# Designing a nanobody against a DUF600 family protein

Our target is a DUF600 family protein from Thalassolituus maritimus.

Here is its sequence: MVNMSLTVDQIYEKIADNIVSSIDQKWEAAFIDFLYFGDAAEYKGTYIPEDGSEKTEFKVGYKNYKLLKELNLLTSTTQEPWNHARYVLSHNGEFSVTFEWDQDLTDEIEANS

And here is our starting nanobody, numbered sequentially rather than by an antibody scheme: QVQLQESGGGLVQAGGSLRLSCAASGSISSFFWSGWYRQAPGKEREFVAGIFSNGITNYADSVKGRFTISRDNAKNTVYLQMNSLKPEDTAVYYCAVGGGGYPVVSLGPGGAYGYWGQGTQVTVSS

In silico complex, binder last:
Amino acid sequence: MVNMSLTVDQIYEKIADNIVSSIDQKWEAAFIDFLYFGDAAEYKGTYIPEDGSEKTEFKVGYKNYKLLKELNLLTSTTQEPWNHARYVLSHNGEFSVTFEWDQDLTDEIEANS
Amino acid sequence: QVQLQESGGGLVQAGGSLRLSCAASGSISSFFWSGWYRQAPGKEREFVAGIFSNGITNYADSVKGRFTISRDNAKNTVYLQMNSLKPEDTAVYYCAVGGGGYPVVSLGPGGAYGYWGQGTQVTVSS
């Protein structure tokens, strides 16, 4: 399937909107950690409530998984590969994405294949 | 793409009120966030107020209870009602949509950047 129908910027914005829709209280920051194994992924969503209570989980959902998988296809290259992305959305509308290569994850996958 | 134009700034006495407007050339309802930042001379741009696509609003502590953000999707306009103004509210006020103040680093092609207006000056005299 060709993934050129969405740009990287569109993916970032759609993930942000999905996070906003998934949290029904005021929050300071929300996070998605995405670990990509090729044929599977792990993903976890957490947020920091505005009231100072403990970091709380939210359901990332299949929609965000698909967007993050597409993001991997568009942005992970032989020269700059990644298998871990961290998406951060702040209450002030700012967001950031960092990509990492987790060699321990890669070694685990290869050992079990 | 989207162009933003602020209006409603000006000179006002402390204790007074102003209403800022931000008109967008496109639909503001399609952005996950819209809001206001401000920048005083010699200081970094700071968050003032924002409204998410689901209607949740957020405010900087310094303006809570005095400022109210709202939007009119039919007019593609975001408003900032500023009451009980103080001299420390003096700044250039910028409207932004999308990710406003997009993070310093994007690791992907093209990166994601918010759209910003030109700014409107608010001056509060004592």
């Amino acid at each position: 399937m060709v993934n050129m129908s969405l740009t990287v910027d569109q993916i970032y914005e759609k993930i942000a909107d999905n996070i906003v829709s998934s949290i029904d209280q005021k929050w300071e920051a929300a996070f998605i950690d995405f670990l990509y194994f090729g044929d599977a992924a792990e993903y976890k969503g957490t947020y920091i409530p505005e009231d100072g209570s403990e970091k709380t989980e939210f359901k990332v959902g299949y929609k965000n998984y698909k967007l993050l998988k597409e993001l991997n296809l568009l942005t992970s290259t032989t020269q700059e590969p990644w298998n871990h992305a961290r998406y951060v959305l702040s209450h002030n509308g700012e967001f950031s994405v960092t990509f990492e290569w987790d060699q321990d994850l890669t070694d685990e996958i290869e050992a079990n294949s | 793409q989207v162009q933003l134009q602020e209006s409603g700034g000006g000179l006002v006495q402390a204790g007074g009120s102003l209403r800022l407007s931000c008109a967008a050339s496109g639909s503001i309802s399609s952005f996950f966030w819209s809001g206001w930042y401000r920048q005083a001379p010699g200081k970094e741009r700071e968050f003032v107020a924002g409204i998410f696509s689901n209607g949740i609003t957020n405010y900087a502590d310094s303006v809570k209870g005095r400022f109210t953000i709202s939007r009119d999707n039919a007019k593609n306009t975001v408003y900032l009602q500023m009451n009980s103004l103080k001299p420390e509210d003096t700044a250039v006020y910028y409207c932004a949509v999308g990710g406003g103040g997009y993070p310093v680093v994007s690791l992907g092609p093209g990166g994601a950047y918010g759209y910003w207006g030109q700014g409107t000056q608010v001056t509060v005299s004592s």

Every structure and outcome we discuss reflects a computed prediction of the interface, not a laboratory measurement.

## 1. G100D+G111L

Let's begin with two glycines in the binder's CDR3. G100 grazes target G93 and E94, while G111 has no lasting contact.

The variant ranks worse, so the starting design remains our reference, the best design so far. No reliable pose emerges. Perhaps the loop needs glycine's flexibility, but we cannot say at which position.

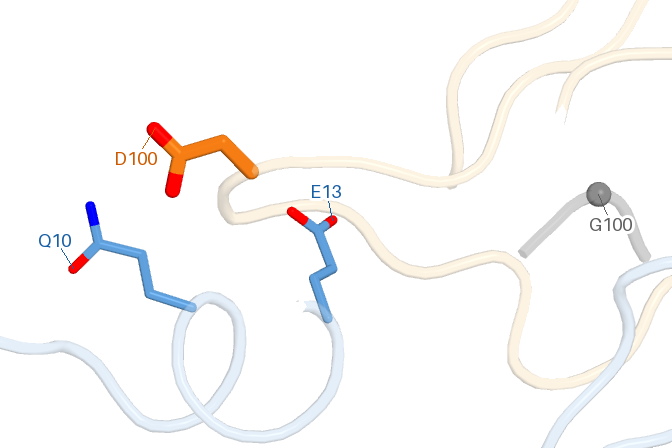
G100D near target Q10 and E13, with the variant laid onto the earlier pose, the old side chain gray, the new one orange and target residues blue. In every panel, a dashed line is a polar contact in that particular model; the text follows the consensus of the predictions, so the two can differ.

## 2. Y113W

Further along CDR3, a tyrosine with no steady hold on the target becomes tryptophan.

Predicted affinity is about the same, and we keep the reference. The larger ring finds no regular partner either, which may be why it adds little here. Elsewhere, binder V104 comes to rest against target S96.

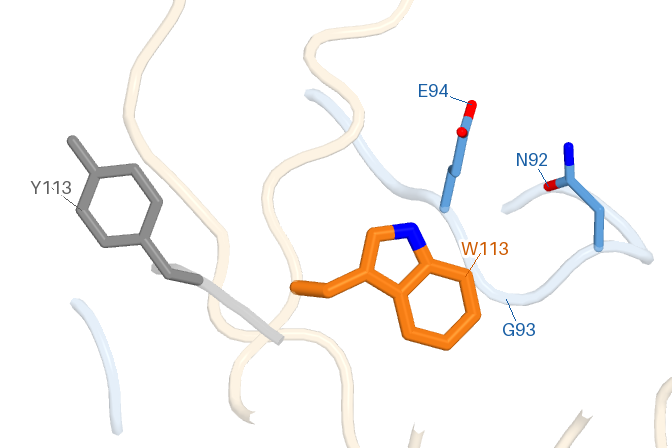
Y113W with target N92, G93 and E94, the old binder laid onto the new pose.

## 3. L107R

Now take L107, also in CDR3 and also without a consistent contact, and swap it for arginine.

This variant is predicted to bind better and becomes the reference. R107 lies against target F99, a strand residue, and hydrogen-bonds to its backbone, while binder P109 picks up target V8. Arginine plausibly suits this spot because its long stem can pack while its tip donates hydrogen bonds.

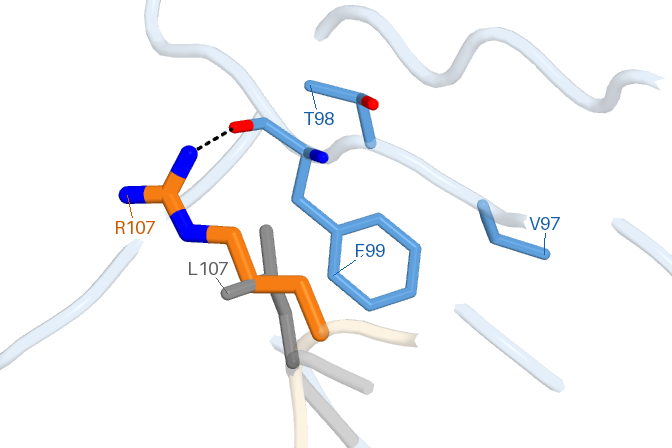
L107R beside target V97, T98 and F99.

## 4. F32K+W33T

Over in CDR1, two aromatics give way to lysine and threonine. F32 nestles among target E13, A16 and D17 on a helix and L89, G93 and F95 on the strands. W33 covers target N92 and G93.

Predicted affinity decreases sharply, and we discard both swaps. The binder can no longer be placed with confidence. Burying a charge in that partly nonpolar site is a likely cost, though the threonine may contribute too.

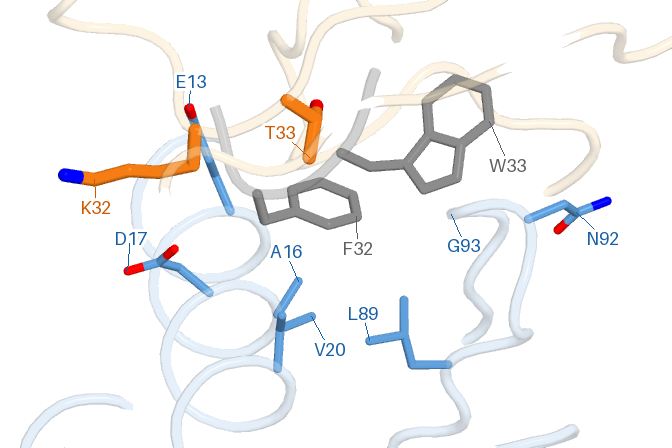
F32K+W33T among target A16, D17, L89, N92 and G93.

## 5. P103V+Y113W

Here the tryptophan swap returns, with a second change in CDR3. In the current reference, P103 has no persistent contact, and Y113 leans on target E13.

The pair is expected to enhance affinity, so both join L107R in the reference. V103 meets target F95, and W113 spreads across target D9, Y12, E13 and F95. Binder S106 gains packing against target T98, R107 bonds to the backbone of target E80, and binder P109 lets go of target V8 and T75.

Why does tryptophan find partners this time? Possibly the swaps at 103 and 107 reposition the loop, but we cannot divide the credit.

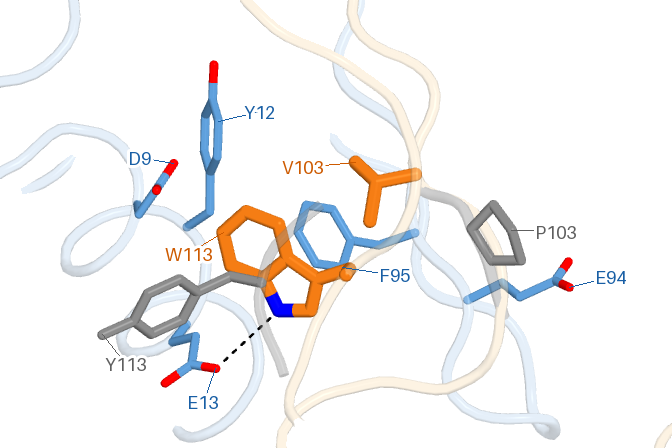
P103V+Y113W with target D9, Y12, E13, E94 and F95.

## 6. N58D

In CDR2, N58 rests against target H91. Aspartate keeps nearly the same shape and adds a negative charge.

The variant ranks far worse and is dropped. Without a trustworthy pose we can only infer a cause: aspartate loses the amide's hydrogen-bond donor, and it may be repelled by nearby target E50.

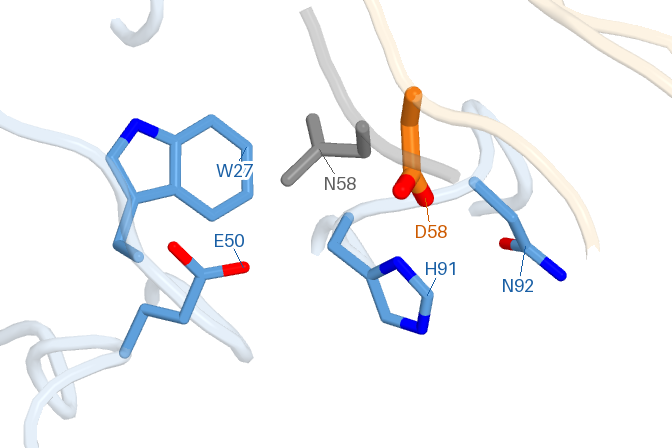
N58D near target W27, E50, H91 and N92.

## 7. N54M+V105A

Binder N54, in CDR2, hydrogen-bonds to the backbone of target V20 and I23 and also packs against V20. It becomes methionine, while CDR3's V105, which brushes target Y12 and V97, shrinks to alanine.

Together they are predicted to destabilize the complex greatly, so the reference stands. There is no dependable structure to inspect. Methionine cannot donate asparagine's hydrogen bonds, which is a reasonable explanation, but the smaller side chain at 105 could also matter.

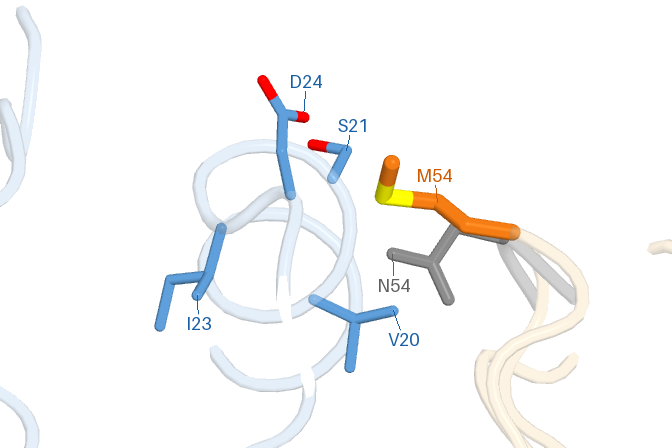
N54M near target V20, S21, I23 and D24, with the variant laid onto the earlier pose.

## 8. S53Y+T57E

Both of these swaps sit in CDR2. S53 hydrogen-bonds to target D17, and T57 uses its backbone to bond to target K26.

This variant is predicted to bind far worse, and we leave it behind. Its placement is uncertain. Tyrosine may be too bulky for the space where serine meets D17, or glutamate may disturb the backbone near K26.

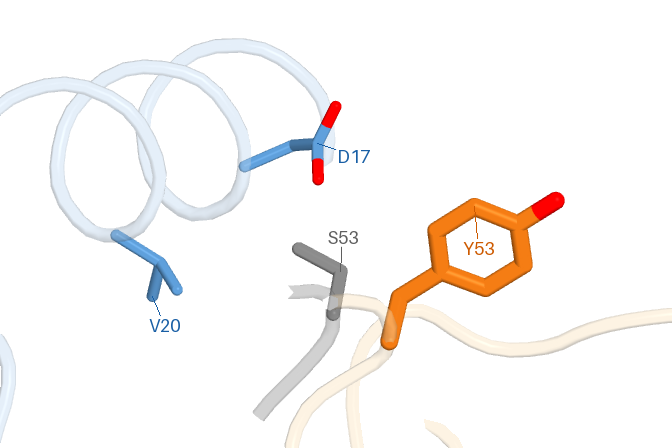
S53Y beside target D17 and V20.

## 9. G99I

What happens if CDR3's G99, which only skims target G93, acquires a branched, nonpolar side chain?

Predicted affinity decreases, and glycine stays. I99 does reach target E13 and F95, and binder V103 gains target Y12. But binder F32, S106 and W113 lose their packing against target F95, T98 and D9, respectively. Isoleucine seems to make room for itself at its neighbors' expense.

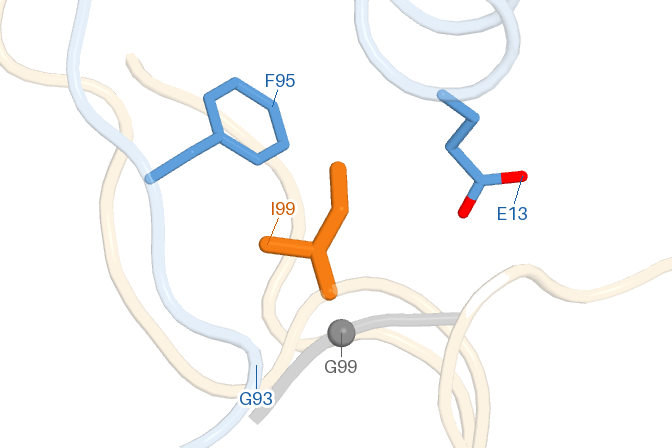
G99I with target E13, G93 and F95.

## 10. W33Y

Back in CDR1, W33 lies over target N92 and G93. We exchange it for a smaller aromatic carrying a hydroxyl.

The swap is expected to reduce affinity, so we keep tryptophan. Y33 touches the same residues and even adds a hydrogen bond to the backbone of target N92. The contacts do not explain this result.

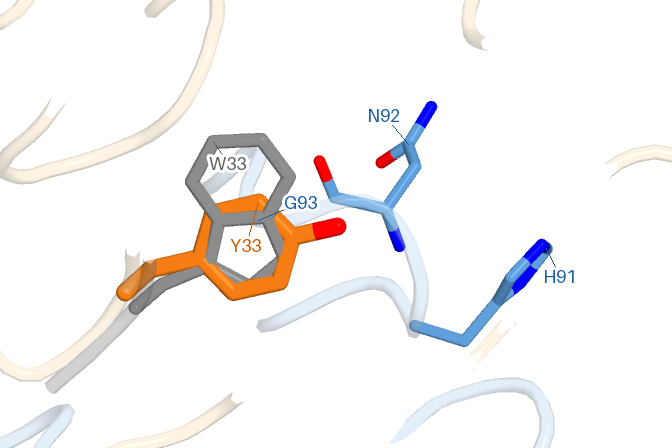
W33Y against target H91, N92 and G93.

## 11. N54D+G101E

This variant introduces two acids. One replaces N54, the CDR2 amide bonded to the backbone of target V20 and I23. The other replaces G101 in CDR3, which lightly touches target E94.

It ranks far worse, and neither swap survives. No convincing pose is found. Aspartate's side chain cannot donate to backbone carbonyls, and extra negative charge probably sits poorly against this acidic target. Either swap could be responsible.

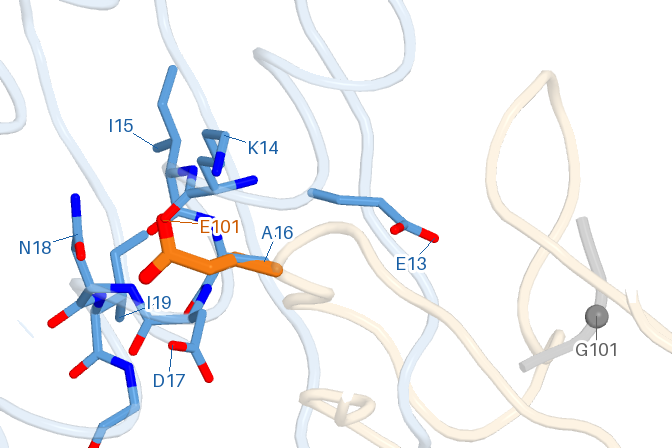
G101E with target E13 through V20, the variant laid onto the earlier pose.

## 12. Y102L

Next, leucine replaces Y102, a CDR3 residue that makes only glancing contact with target E94 and F95 in the reference.

The ranking is essentially unchanged, so we do not adopt it. L102 has no steady partner. Binder Y37 gains a hydrogen bond to target N92, while binder S106 loses its packing on target T98 and a bond to the F99 backbone. The ring at 102 appears to contribute little.

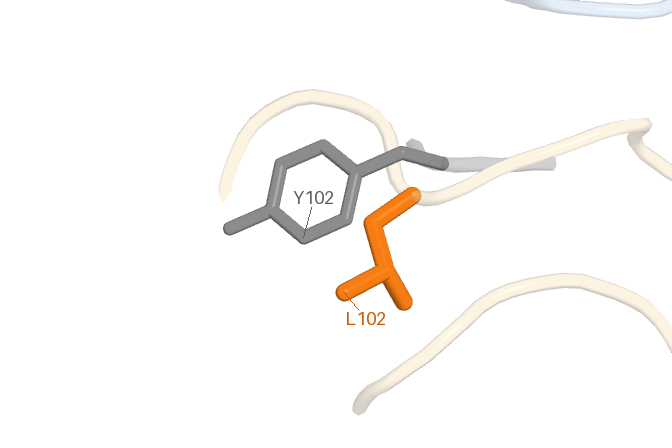
Y102L, with no target residue close enough to be drawn.

## 13. N54A+I56L

In CDR2, alanine removes the N54 amide that reaches the backbone of target V20 and I23. Leucine shifts the branch point of I56, which sits against target Q25 and K26.

Predicted affinity decreases steeply, and the reference holds. The pose is too uncertain to read. All three variants that replace N54 fare badly, pointing to its hydrogen bonds, yet each carries a second swap, so none isolates it.

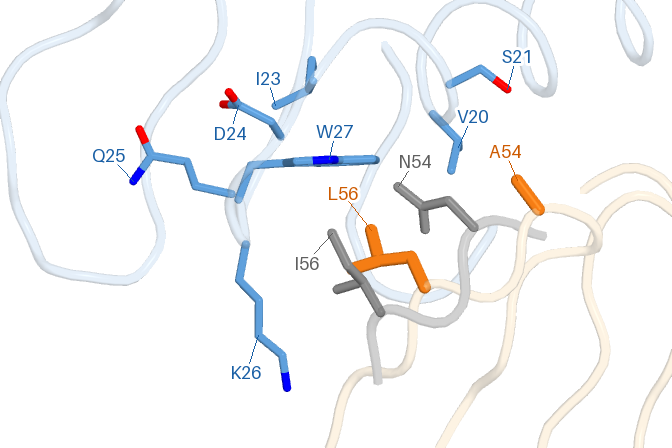
N54A+I56L near target V20, I23, D24, Q25 and K26.

## 14. G101N+W113L

In CDR3, asparagine replaces G101, at the fringe of target E94. Leucine replaces W113, whose rings span target D9, Y12, E13 and F95.

The variant is predicted to bind worse and is set aside. N101 still only grazes E94, and L113 scarcely reaches E13. Binder S106 and R107 also lose their packing against target T98 and F99. Losing tryptophan's broad surface is the likelier cause, although N101 might alter the loop.

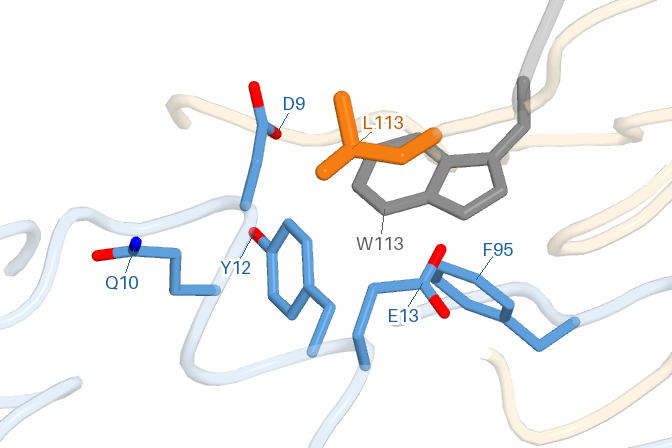
W113L with target D9, Q10, Y12, E13 and F95.

## 15. W33Q

We return to CDR1's W33, packed against target N92 and G93, this time with a flexible, polar glutamine.

It ranks about level with the reference, which keeps W33. Q33 hydrogen-bonds to the backbone of both target residues. Binder F32 gains a backbone bond to target E13 and contact with V20, while binder W113 loses E13. These gains may offset the missing rings. Since tyrosine ranks worse here, aromatic character alone is evidently not what counts.

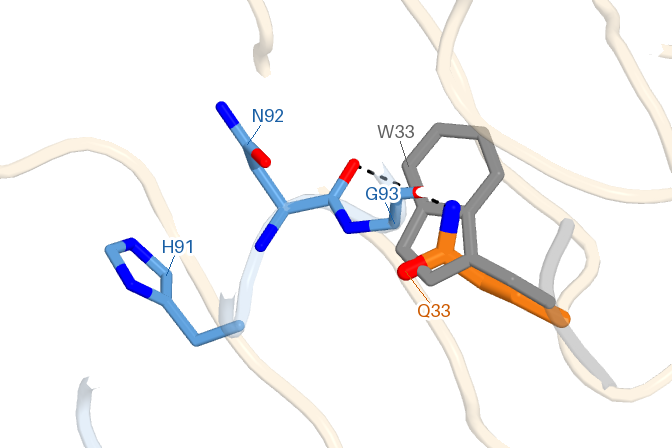
W33Q beside target H91, N92 and G93.

## 16. F32Y+R107P

CDR1's F32, surrounded by target E13, A16, D17, L89, G93 and F95, gains a hydroxyl. Proline replaces CDR3's R107, which bonds to the backbone of target E80 and P81 and lies against E80, W82 and F99.

The pair is predicted to stabilize the complex and becomes the reference. Y32 hydrogen-bonds to the backbone of target G93 and packs against A16, D17, V20, L89 and G93. P107 retains only target F99, whose backbone now bonds to the backbone of binder S106 instead of its side chain. Tyrosine may anchor CDR1, and proline may stiffen CDR3 for strand pairing, but we cannot separate their effects.

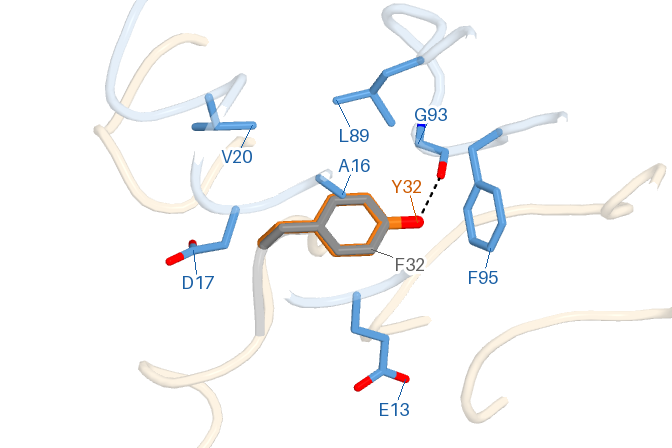
F32Y among target A16, D17, V20, L89, G93 and F95.

## What this target wants from a binder

Our best design carries F32Y+P103V+L107P+Y113W. It ranks far better than the start, with moderate confidence in its predicted interface.

Here is its sequence: QVQLQESGGGLVQAGGSLRLSCAASGSISSFYWSGWYRQAPGKEREFVAGIFSNGITNYADSVKGRFTISRDNAKNTVYLQMNSLKPEDTAVYYCAVGGGGYVVVSPGPGGAWGYWGQGTQVTVSS

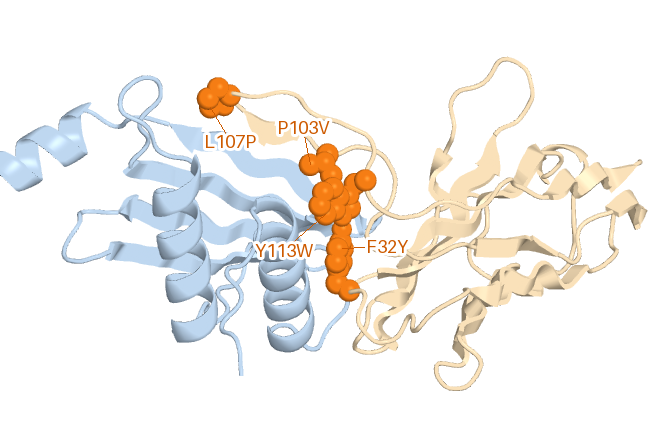
The whole final complex, target pale blue and binder pale orange, with side chains that differ from the start as orange spheres.

So what do the predictions favor? In CDR1, they favor an aromatic at 32, between the target's helix and strands. Position 33 accepts tryptophan or glutamine more readily than tyrosine.

In CDR2, they favor small, neutral, polar side chains: S53 facing target D17, N54 at the backbone of target V20 and I23, and N58 against target H91. Only N58 is tested alone. Binder Y37, F47, F52 and K64 also contact the target but are never varied.

In CDR3, the favored arrangement pairs the backbone of binder V104 and S106 with the target strand at V97 and F99. Around it, V103 meets target F95, P107 meets target F99, and a broad ring at 113 covers target D9, E13 and F95.

The predictions argue against an acid at 58, isoleucine at 99 and, less conclusively, replacing N54, adding bulk at 53, putting a charge at 32 or adding acids at 100 and 101.